Reading substitutions in a nanobody against a plant BMT5-like protein

The surface this binder covers is built mostly from loops, with contributions from helices and a strand, and mixes aromatic and charged side chains. It belongs to a 25S rRNA (uridine-N(3))-methyltransferase BMT5-like domain-containing protein from flowering plants.

Target sequence: MGEIFKLDNELGESEKWIQHYSSHHKILLVGEGDFSFAACSAKSFGSADNKVATSLDSKELLMAKYSRAASNLKELEESGCTILHEVDAHTMSQHPMLYSKSFDRIVFNFPHAGFHFNYREHDLFLIQRHQELVRGFLKSAMNMLKENGEIHVTHKTAYPFNRWEIEMLGVGFGLRLVEKVPFYLWHYPGYQNKRGDGSRCDESFPVGVCSSFKFAKK

Starting nanobody: QVQLVETGGGLVQAGGSLRLSCAASGSIFYINEMGWFRQAPGKEREFVATIRLRGRRTYYADSVKGRFTISRDNGKNMVYLQMHSLKPEDTAIYYCAANDSDGGDPGDGNYYWGQGTQVTVSS

Predicted complex (target, then binder):
Amino acid sequence: MGEIFKLDNELGESEKWIQHYSSHHKILLVGEGDFSFAACSAKSFGSADNKVATSLDSKELLMAKYSRAASNLKELEESGCTILHEVDAHTMSQHPMLYSKSFDRIVFNFPHAGFHFNYREHDLFLIQRHQELVRGFLKSAMNMLKENGEIHVTHKTAYPFNRWEIEMLGVGFGLRLVEKVPFYLWHYPGYQNKRGDGSRCDESFPVGVCSSFKFAKK
Amino acid sequence: QVQLVETGGGLVQAGGSLRLSCAASGSIFYINEMGWFRQAPGKEREFVATIRLRGRRTYYADSVKGRFTISRDNGKNMVYLQMHSLKPEDTAIYYCAANDSDGGDPGDGNYYWGQGTQVTVSS
């Protein structure tokens, strides 16, 4: 929502905010779908020179899956955002473009390991696969986080998604939970949370009750 | 419609190796995971190994970890199962499988199975 206090960056530009994110933050966005979250952020900040947006898809697959991907990528390029394709959250800290960088915010919205044939969201096997993804993300993110930075995981909190136990995964890596705040999709104009897999990949899914889990180093 | 064709099965002595191949054809654009299941006579079909087609994450049944390796070629429509240190217990019909499940409910996606290829491990 609104900002009470703004600070200039080193180039004399006024600080701008969208919810938890500042134009002055060096931000890594992980697991983007159609890049609409990144595009929303860049539009709010006016520039994105200190932002890196990544997705697992190749550029070719991304363009085939999502109707808005082309326009979102163009907006990001024009805003100065670094766009990286085929970035795996488990290994991103070793990526040639990332291995020497540290971030103020590392954000993964709605991580999901996909489905395994006929297993459902409440099946323990599938939950464990999702937890493995979140663990891989957290491990990589810890190696890329500035001392006072935060790692944000946005996740559904109703059954069966509460059984992923996001807080305990973070604590297990020695992170502390700074804050757990409700997430509202309408706070991010233009962001569309995409299914990402299968023939309905470009459809949004209902987020329901969800929160952003904010972690910091101890 | 997706068709899966397995090759590479056969008879091998215990301790030996085999490499199974699965060729996918048809409407494969939305396939998000491929892999292998097996079924021994009188037993339920069981998970062996799968690979996500984005990110190339692999998953293995405990009984085959360290002995089997699933991989895919960069052309995106072939999946392989390299099997080493084979045991008589690995004797089964091996099925290639694929899905285009898009999340939410298993009934929302399609599951595809090959015809199977026999692997027989003699002692």

Numbering runs sequentially along each chain, without an antibody scheme. Every structure and outcome here is a computed view of the interface, and none is a laboratory measurement. Each variant alters the binder and is compared with the current lead, initially the starting nanobody, whose placement on the target is uncertain.

1. Does Y30F hurt or help predicted binding to the target? Neither. This CDR1 substitution removes a hydroxyl and keeps the aromatic ring. Neither version docks reliably, so there are no contacts to compare, and the starting design remains the current lead.

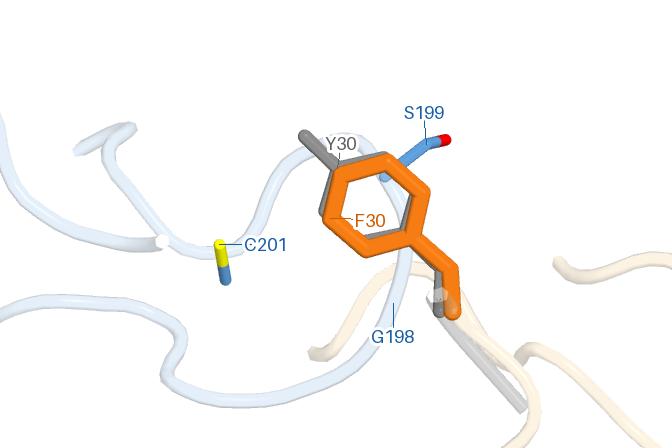
Y30F near target G198, S199 and C201, with the old side chain gray, the new one orange and target residues blue. Throughout, dashed lines are the polar contacts of just the one model drawn; the text counts only contacts that most of the models share.

2. Does the Y59F variant enhance binding? No, predicted binding falls. The same hydroxyl deletion, now in CDR2, may cost a useful polar group, but both placements are too uncertain to tell. Y59 stays.

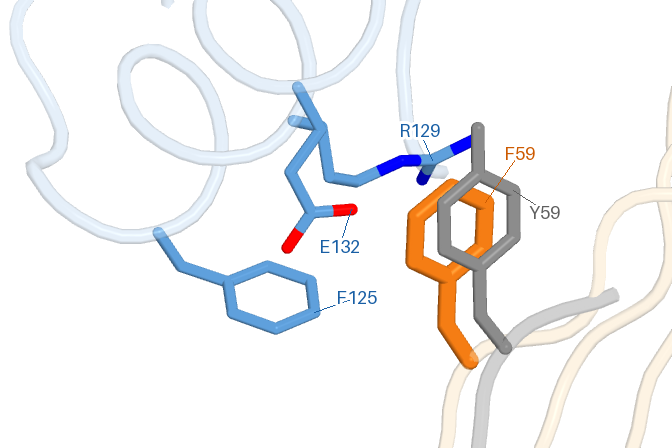
Y59F near target F125, R129 and E132.

3. What's the verdict on N32R/R57L? Unfavourable, with weaker predicted binding. The pair adds a positive charge to CDR1 and replaces one in CDR2 with a hydrophobic side chain. With no dependable pose, neither can be singled out, and both are dropped.

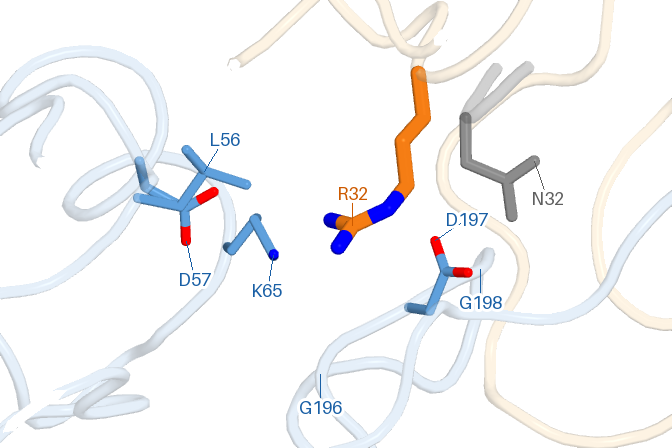
N32R near target D57, K65 and D197.

4. Is A97V/A98K expected to hurt or help binding? It hurts. Two small residues at the base of CDR3 become larger, one branched and one charged. Crowding is possible, but no reliable contacts show it. The alanines stay.

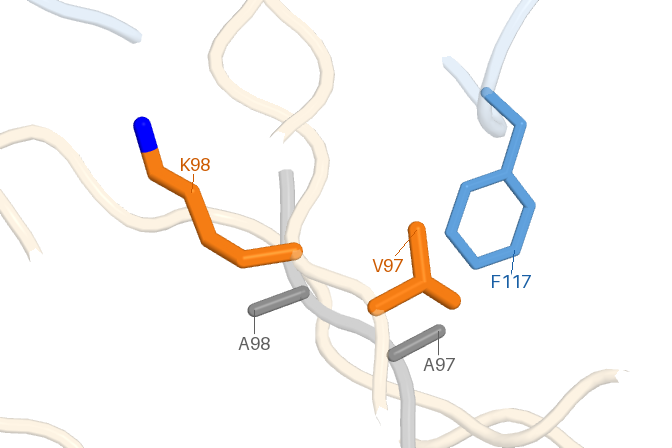
A97V/A98K near target F117.

5. Does R54D enhance binding? No, modelled binding weakens. Reversing this CDR2 charge could be costly if it faces acidic target residues, though the docking is still unresolved. R54 is retained.

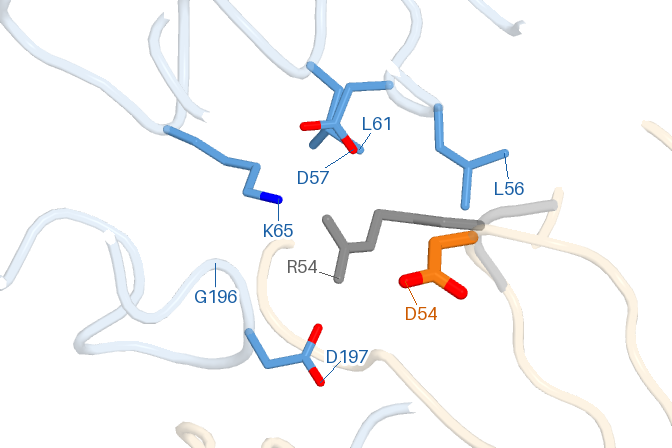
R54D near target D57, K65 and D197.

6. What's the verdict on F29I? Favourable: predicted binding improves, and this variant becomes the current lead. The binder now has a credible pose, with I29 in CDR1 grazing L61 and A64 on a target helix. Such light contact hardly explains the gain, although a smaller hydrophobic side chain may let the loop settle more easily.

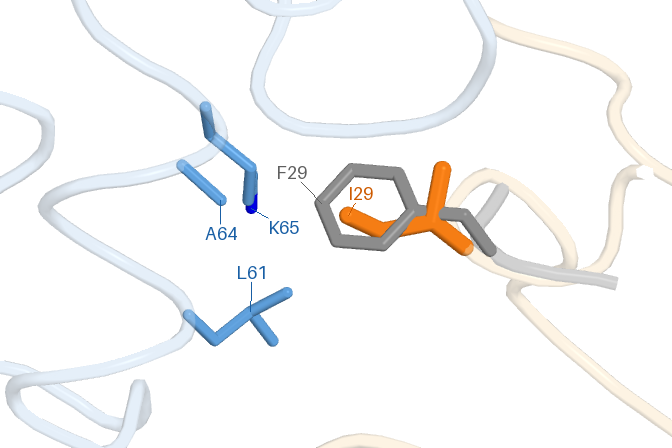
F29I near target L61, A64 and K65.

7. Does G109R hurt or help? Neither, in the prediction. G109 in CDR3 has no consistent contact, whereas arginine lies against target F115 and hydrogen-bonds to the backbone of target F117 and Y119. Binder S101 also picks up F115, but binder E33 loses its packing on F117. The gains and loss may cancel, and the current lead stands.

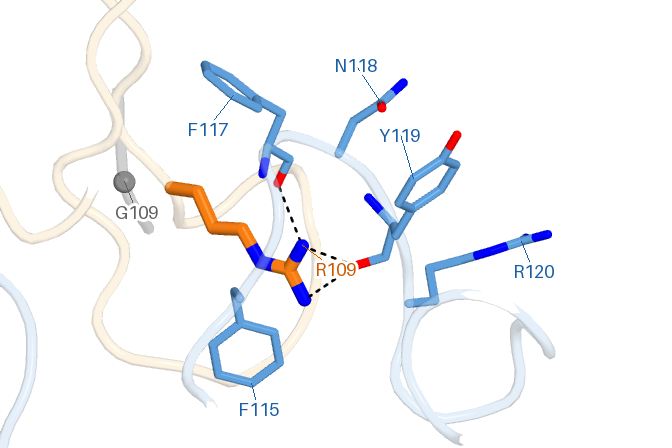
G109R near target F115, F117 and Y119.

8. Does the N32Y/R52W variant enhance binding? No, predicted binding drops sharply. In the current lead, N32 in CDR1 rests against target D197 and R52 in CDR2 forms a salt bridge with it. With two bulky aromatics there, the binder loses its defined pose. Disrupting both partners of that aspartate is a plausible cause, though their shares cannot be separated. The pair is discarded.

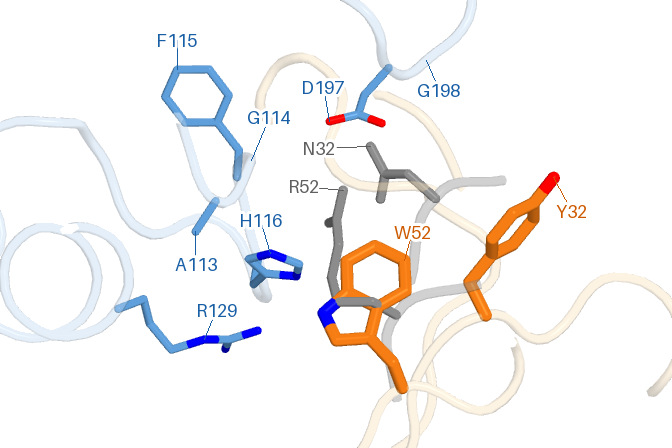
N32Y/R52W near target H116, R129 and D197.

9. What's the verdict on D100Y/G103V? Strongly unfavourable, with much weaker predicted binding. In CDR3, D100 only brushes target G198 and S199, and G103 brushes target F115. After the substitutions, no reliable placement remains. The larger side chains may crowd the interface or reshape the loop, and neither is kept.

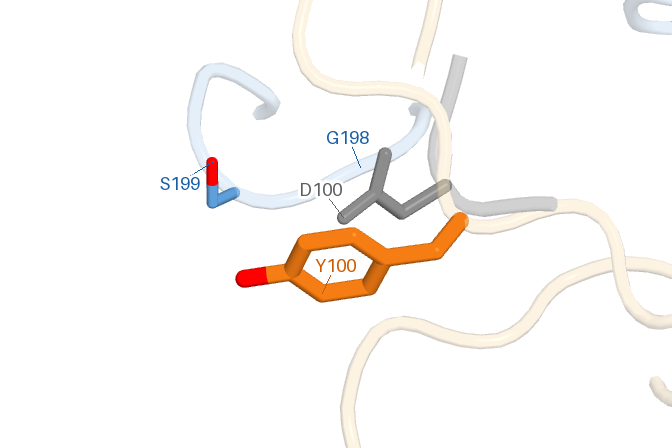
D100Y near target G198 and S199.

10. Does G104Y hurt or help predicted binding? It helps, giving a new current lead. This CDR3 glycine just reaches target R195, while tyrosine packs against R195, F115 and F205. The ring probably fills an open space beside the target's aromatics. That seems to outweigh two lost packing contacts, binder E33 with target F117 and binder D102 with target R200, and binder R52 coming near the like-charged target R129.

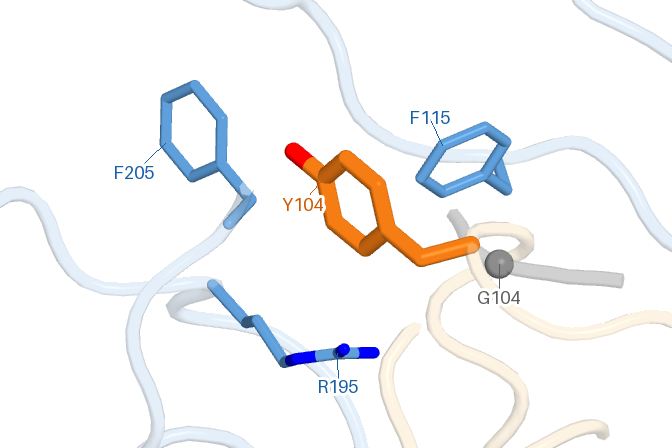
G104Y near target F115, R195 and F205.

11. Does G103D/Y111F enhance binding? No, it is predicted to reduce it. In place of glycine's glancing contact, D103 packs against target H112 and R195 and makes a backbone hydrogen bond with R195, but it brings a negative charge close to target D197. Further along CDR3, F111 still contacts target F117 but loses tyrosine's packing on N118 and its hydrogen bonds to both. Either change could be responsible, and the current lead is unchanged.

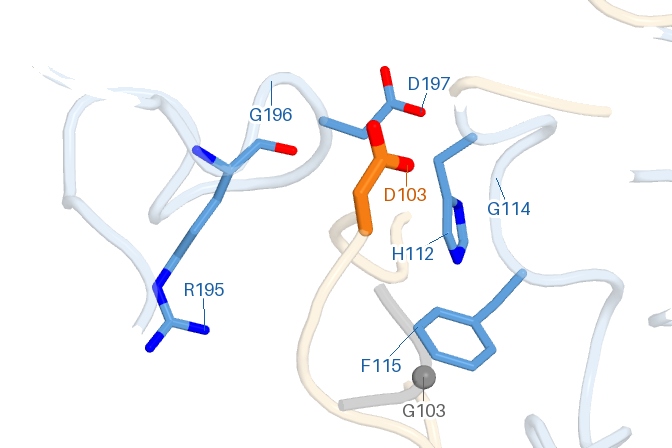
G103D near target H112, R195 and D197, with the old binder laid onto the new pose.

12. What's the verdict on D100N/D102S? Favourable: modelled binding improves, and both are carried forward. Where D100 made only light contact, N100 forms a backbone-to-backbone hydrogen bond with target S199. S102 gives up the aspartate's salt bridge to target R195, but hydrogen-bonds to R195 and to the backbone of D197, S199 and R200, and packs against G198 and R200. Binder Y104 trades packing on R195 for target F161, and binder D105 loses a salt bridge to R200. Neutral polar residues seem to fit this target loop more closely than the two acids.

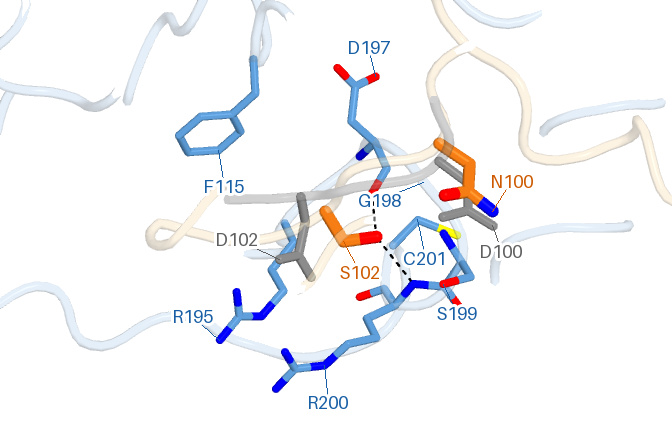
D100N/D102S near target R195, D197, S199 and R200.

13. Is G103K/G109R expected to hurt or help? It helps, and becomes the current lead. G103 only skims the target, while K103 packs against target H112, G114, R195 and D197, hydrogen-bonds to the H112 backbone and uses its own backbone to bond with R195. R109 adds contact with target F115. Binder D105 regains its salt bridge to R200, although N100 and S102 each lose a hydrogen bond to target S199. Since G109R alone was neutral, lysine near the acidic D197 is the likelier contributor, but that test used an earlier lead.

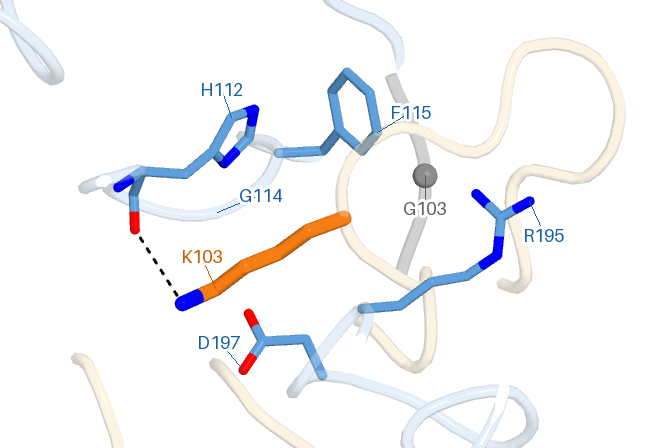
G103K near target H112, G114, R195 and D197, with the old binder laid onto the new pose.

14. Does the G55V/D108H variant enhance binding? No, predicted binding is about the same. V55 in CDR2 and H108 in CDR3 turn faint contacts into packing on target L56 and R200, respectively. Binder Y30, N32 and N100 gain hydrogen bonds, but D105, R109 and Y111 lose packing contacts. This looks like an even exchange, and the pair is not kept.

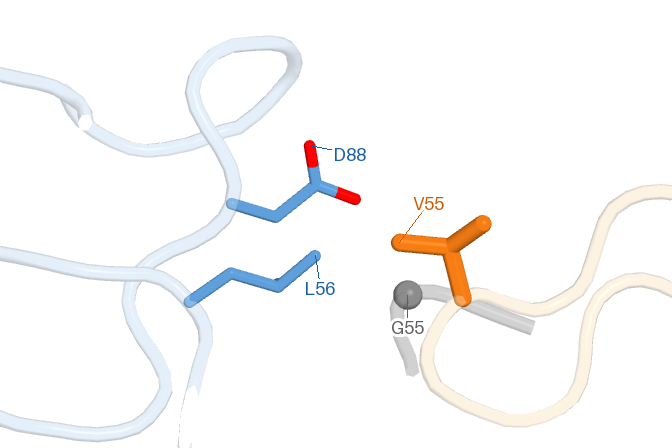
G55V near target L56 and D88.

15. What's the verdict on Y30F/Y111I? Favourable: predicted binding improves, and this is the new current lead. F30 keeps the tyrosine's packing on target G198, S199 and C201 and adds K65. I111 keeps contact with target F117 and N118 while giving up hydrogen bonds to their backbone, so those bonds appear dispensable. Binder F47 gains target F125, and N100 gains packing on G198 and recovers its backbone bond with S199. Y30F was neutral earlier, but in a design without a settled pose, so the credit cannot be divided.

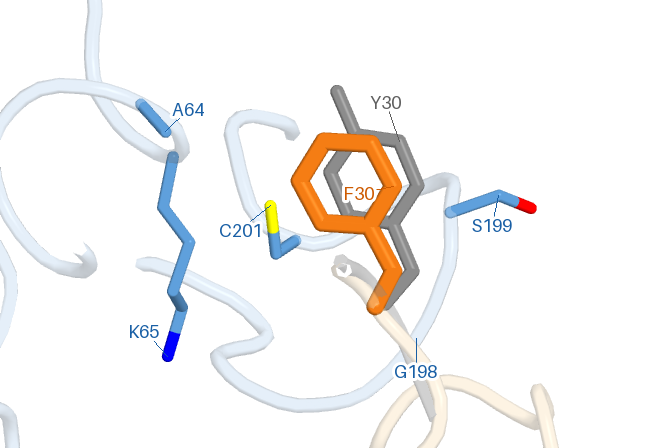
Y30F near target K65, G198, S199 and C201.

16. Does N100Y hurt or help predicted binding? It hurts. N100 packs against target G198 and hydrogen-bonds to the backbone of S199, whereas tyrosine merely rests on S199. Together with variant 9, this suggests that a large ring fits poorly here. N100 stays.

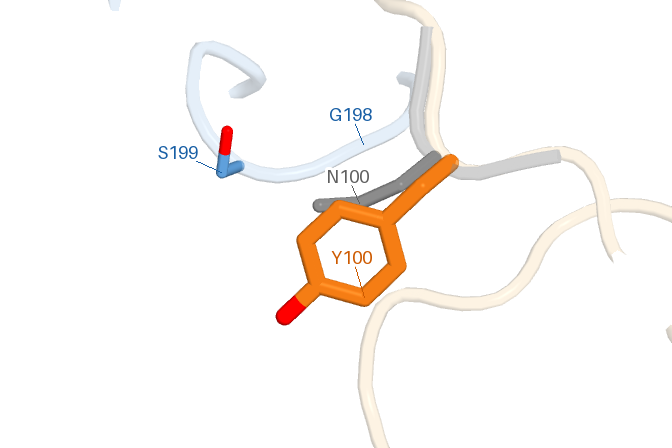
N100Y near target G198 and S199.

17. Does T50N enhance binding? No, computed binding declines. T50 in CDR2 packs against target H116 and F117. Asparagine keeps F117 but exchanges the H116 packing for a hydrogen bond, which apparently does not replace the fit of the branched threonine. T50 stays.

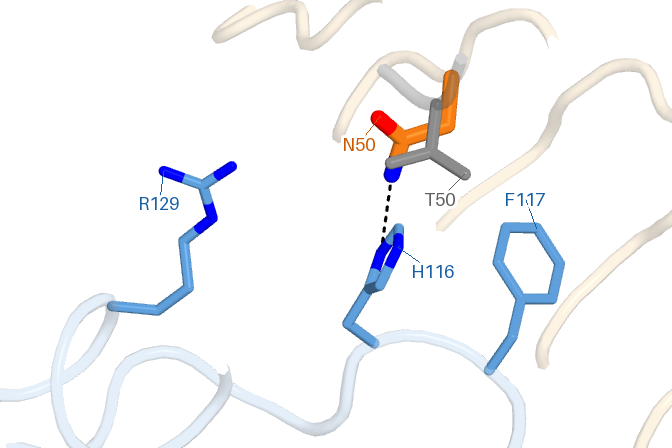
T50N near target H116, F117 and R129.

The best design overall is variant 15, carrying F29I/Y30F/D100N/D102S/G103K/G104Y/G109R/Y111I. It has a confidently modelled interface and is predicted to bind far better than the start.

Final sequence: QVQLVETGGGLVQAGGSLRLSCAASGSIIFINEMGWFRQAPGKEREFVATIRLRGRRTYYADSVKGRFTISRDNGKNMVYLQMHSLKPEDTAIYYCAANNSSKYDPGDRNIYWGQGTQVTVSS

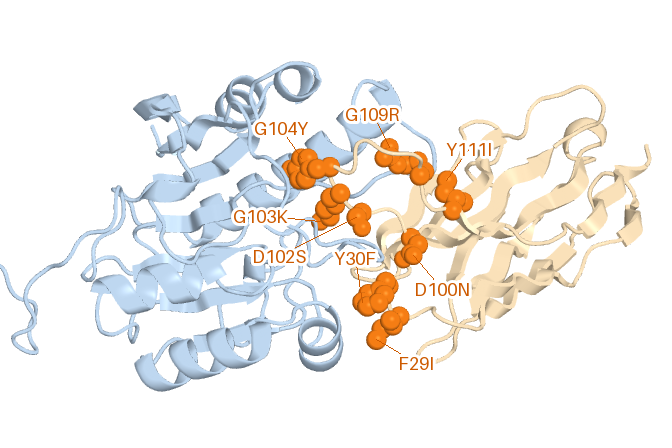
The whole final complex, with the target pale blue, the binder pale orange and side chains that differ from the start as orange spheres.

The predictions favor a binder that holds two target loops. Along the loop from R195 to C201, they favor compact, neutral polar residues at binder positions 100 and 102 that hydrogen-bond to the backbone. Target D197 is met by binder N32 and the positively charged R52, R54 and K103, with R54 also bridging to target D57, while binder D105 pairs with target R200.

On the loop from H112 to N118, the models favor close packing. Binder E33, F37, T50, A97, N99, R109 and I111 surround target F117, and F47 and T50 meet H116. Between the loops, position 104 suits an aromatic ring, which finally lies against target H112, K156, F161 and F205. In CDR1, they favor isoleucine over phenylalanine at 29 and accommodate a ring at 30.

They disfavor tyrosine at binder position 100, asparagine at 50, aspartate at 54 and phenylalanine at 59. More tentatively, because these were tested in pairs, they argue against bulky aromatics at 32 and 52, larger residues at 97 and 98, and valine or aspartate at 103.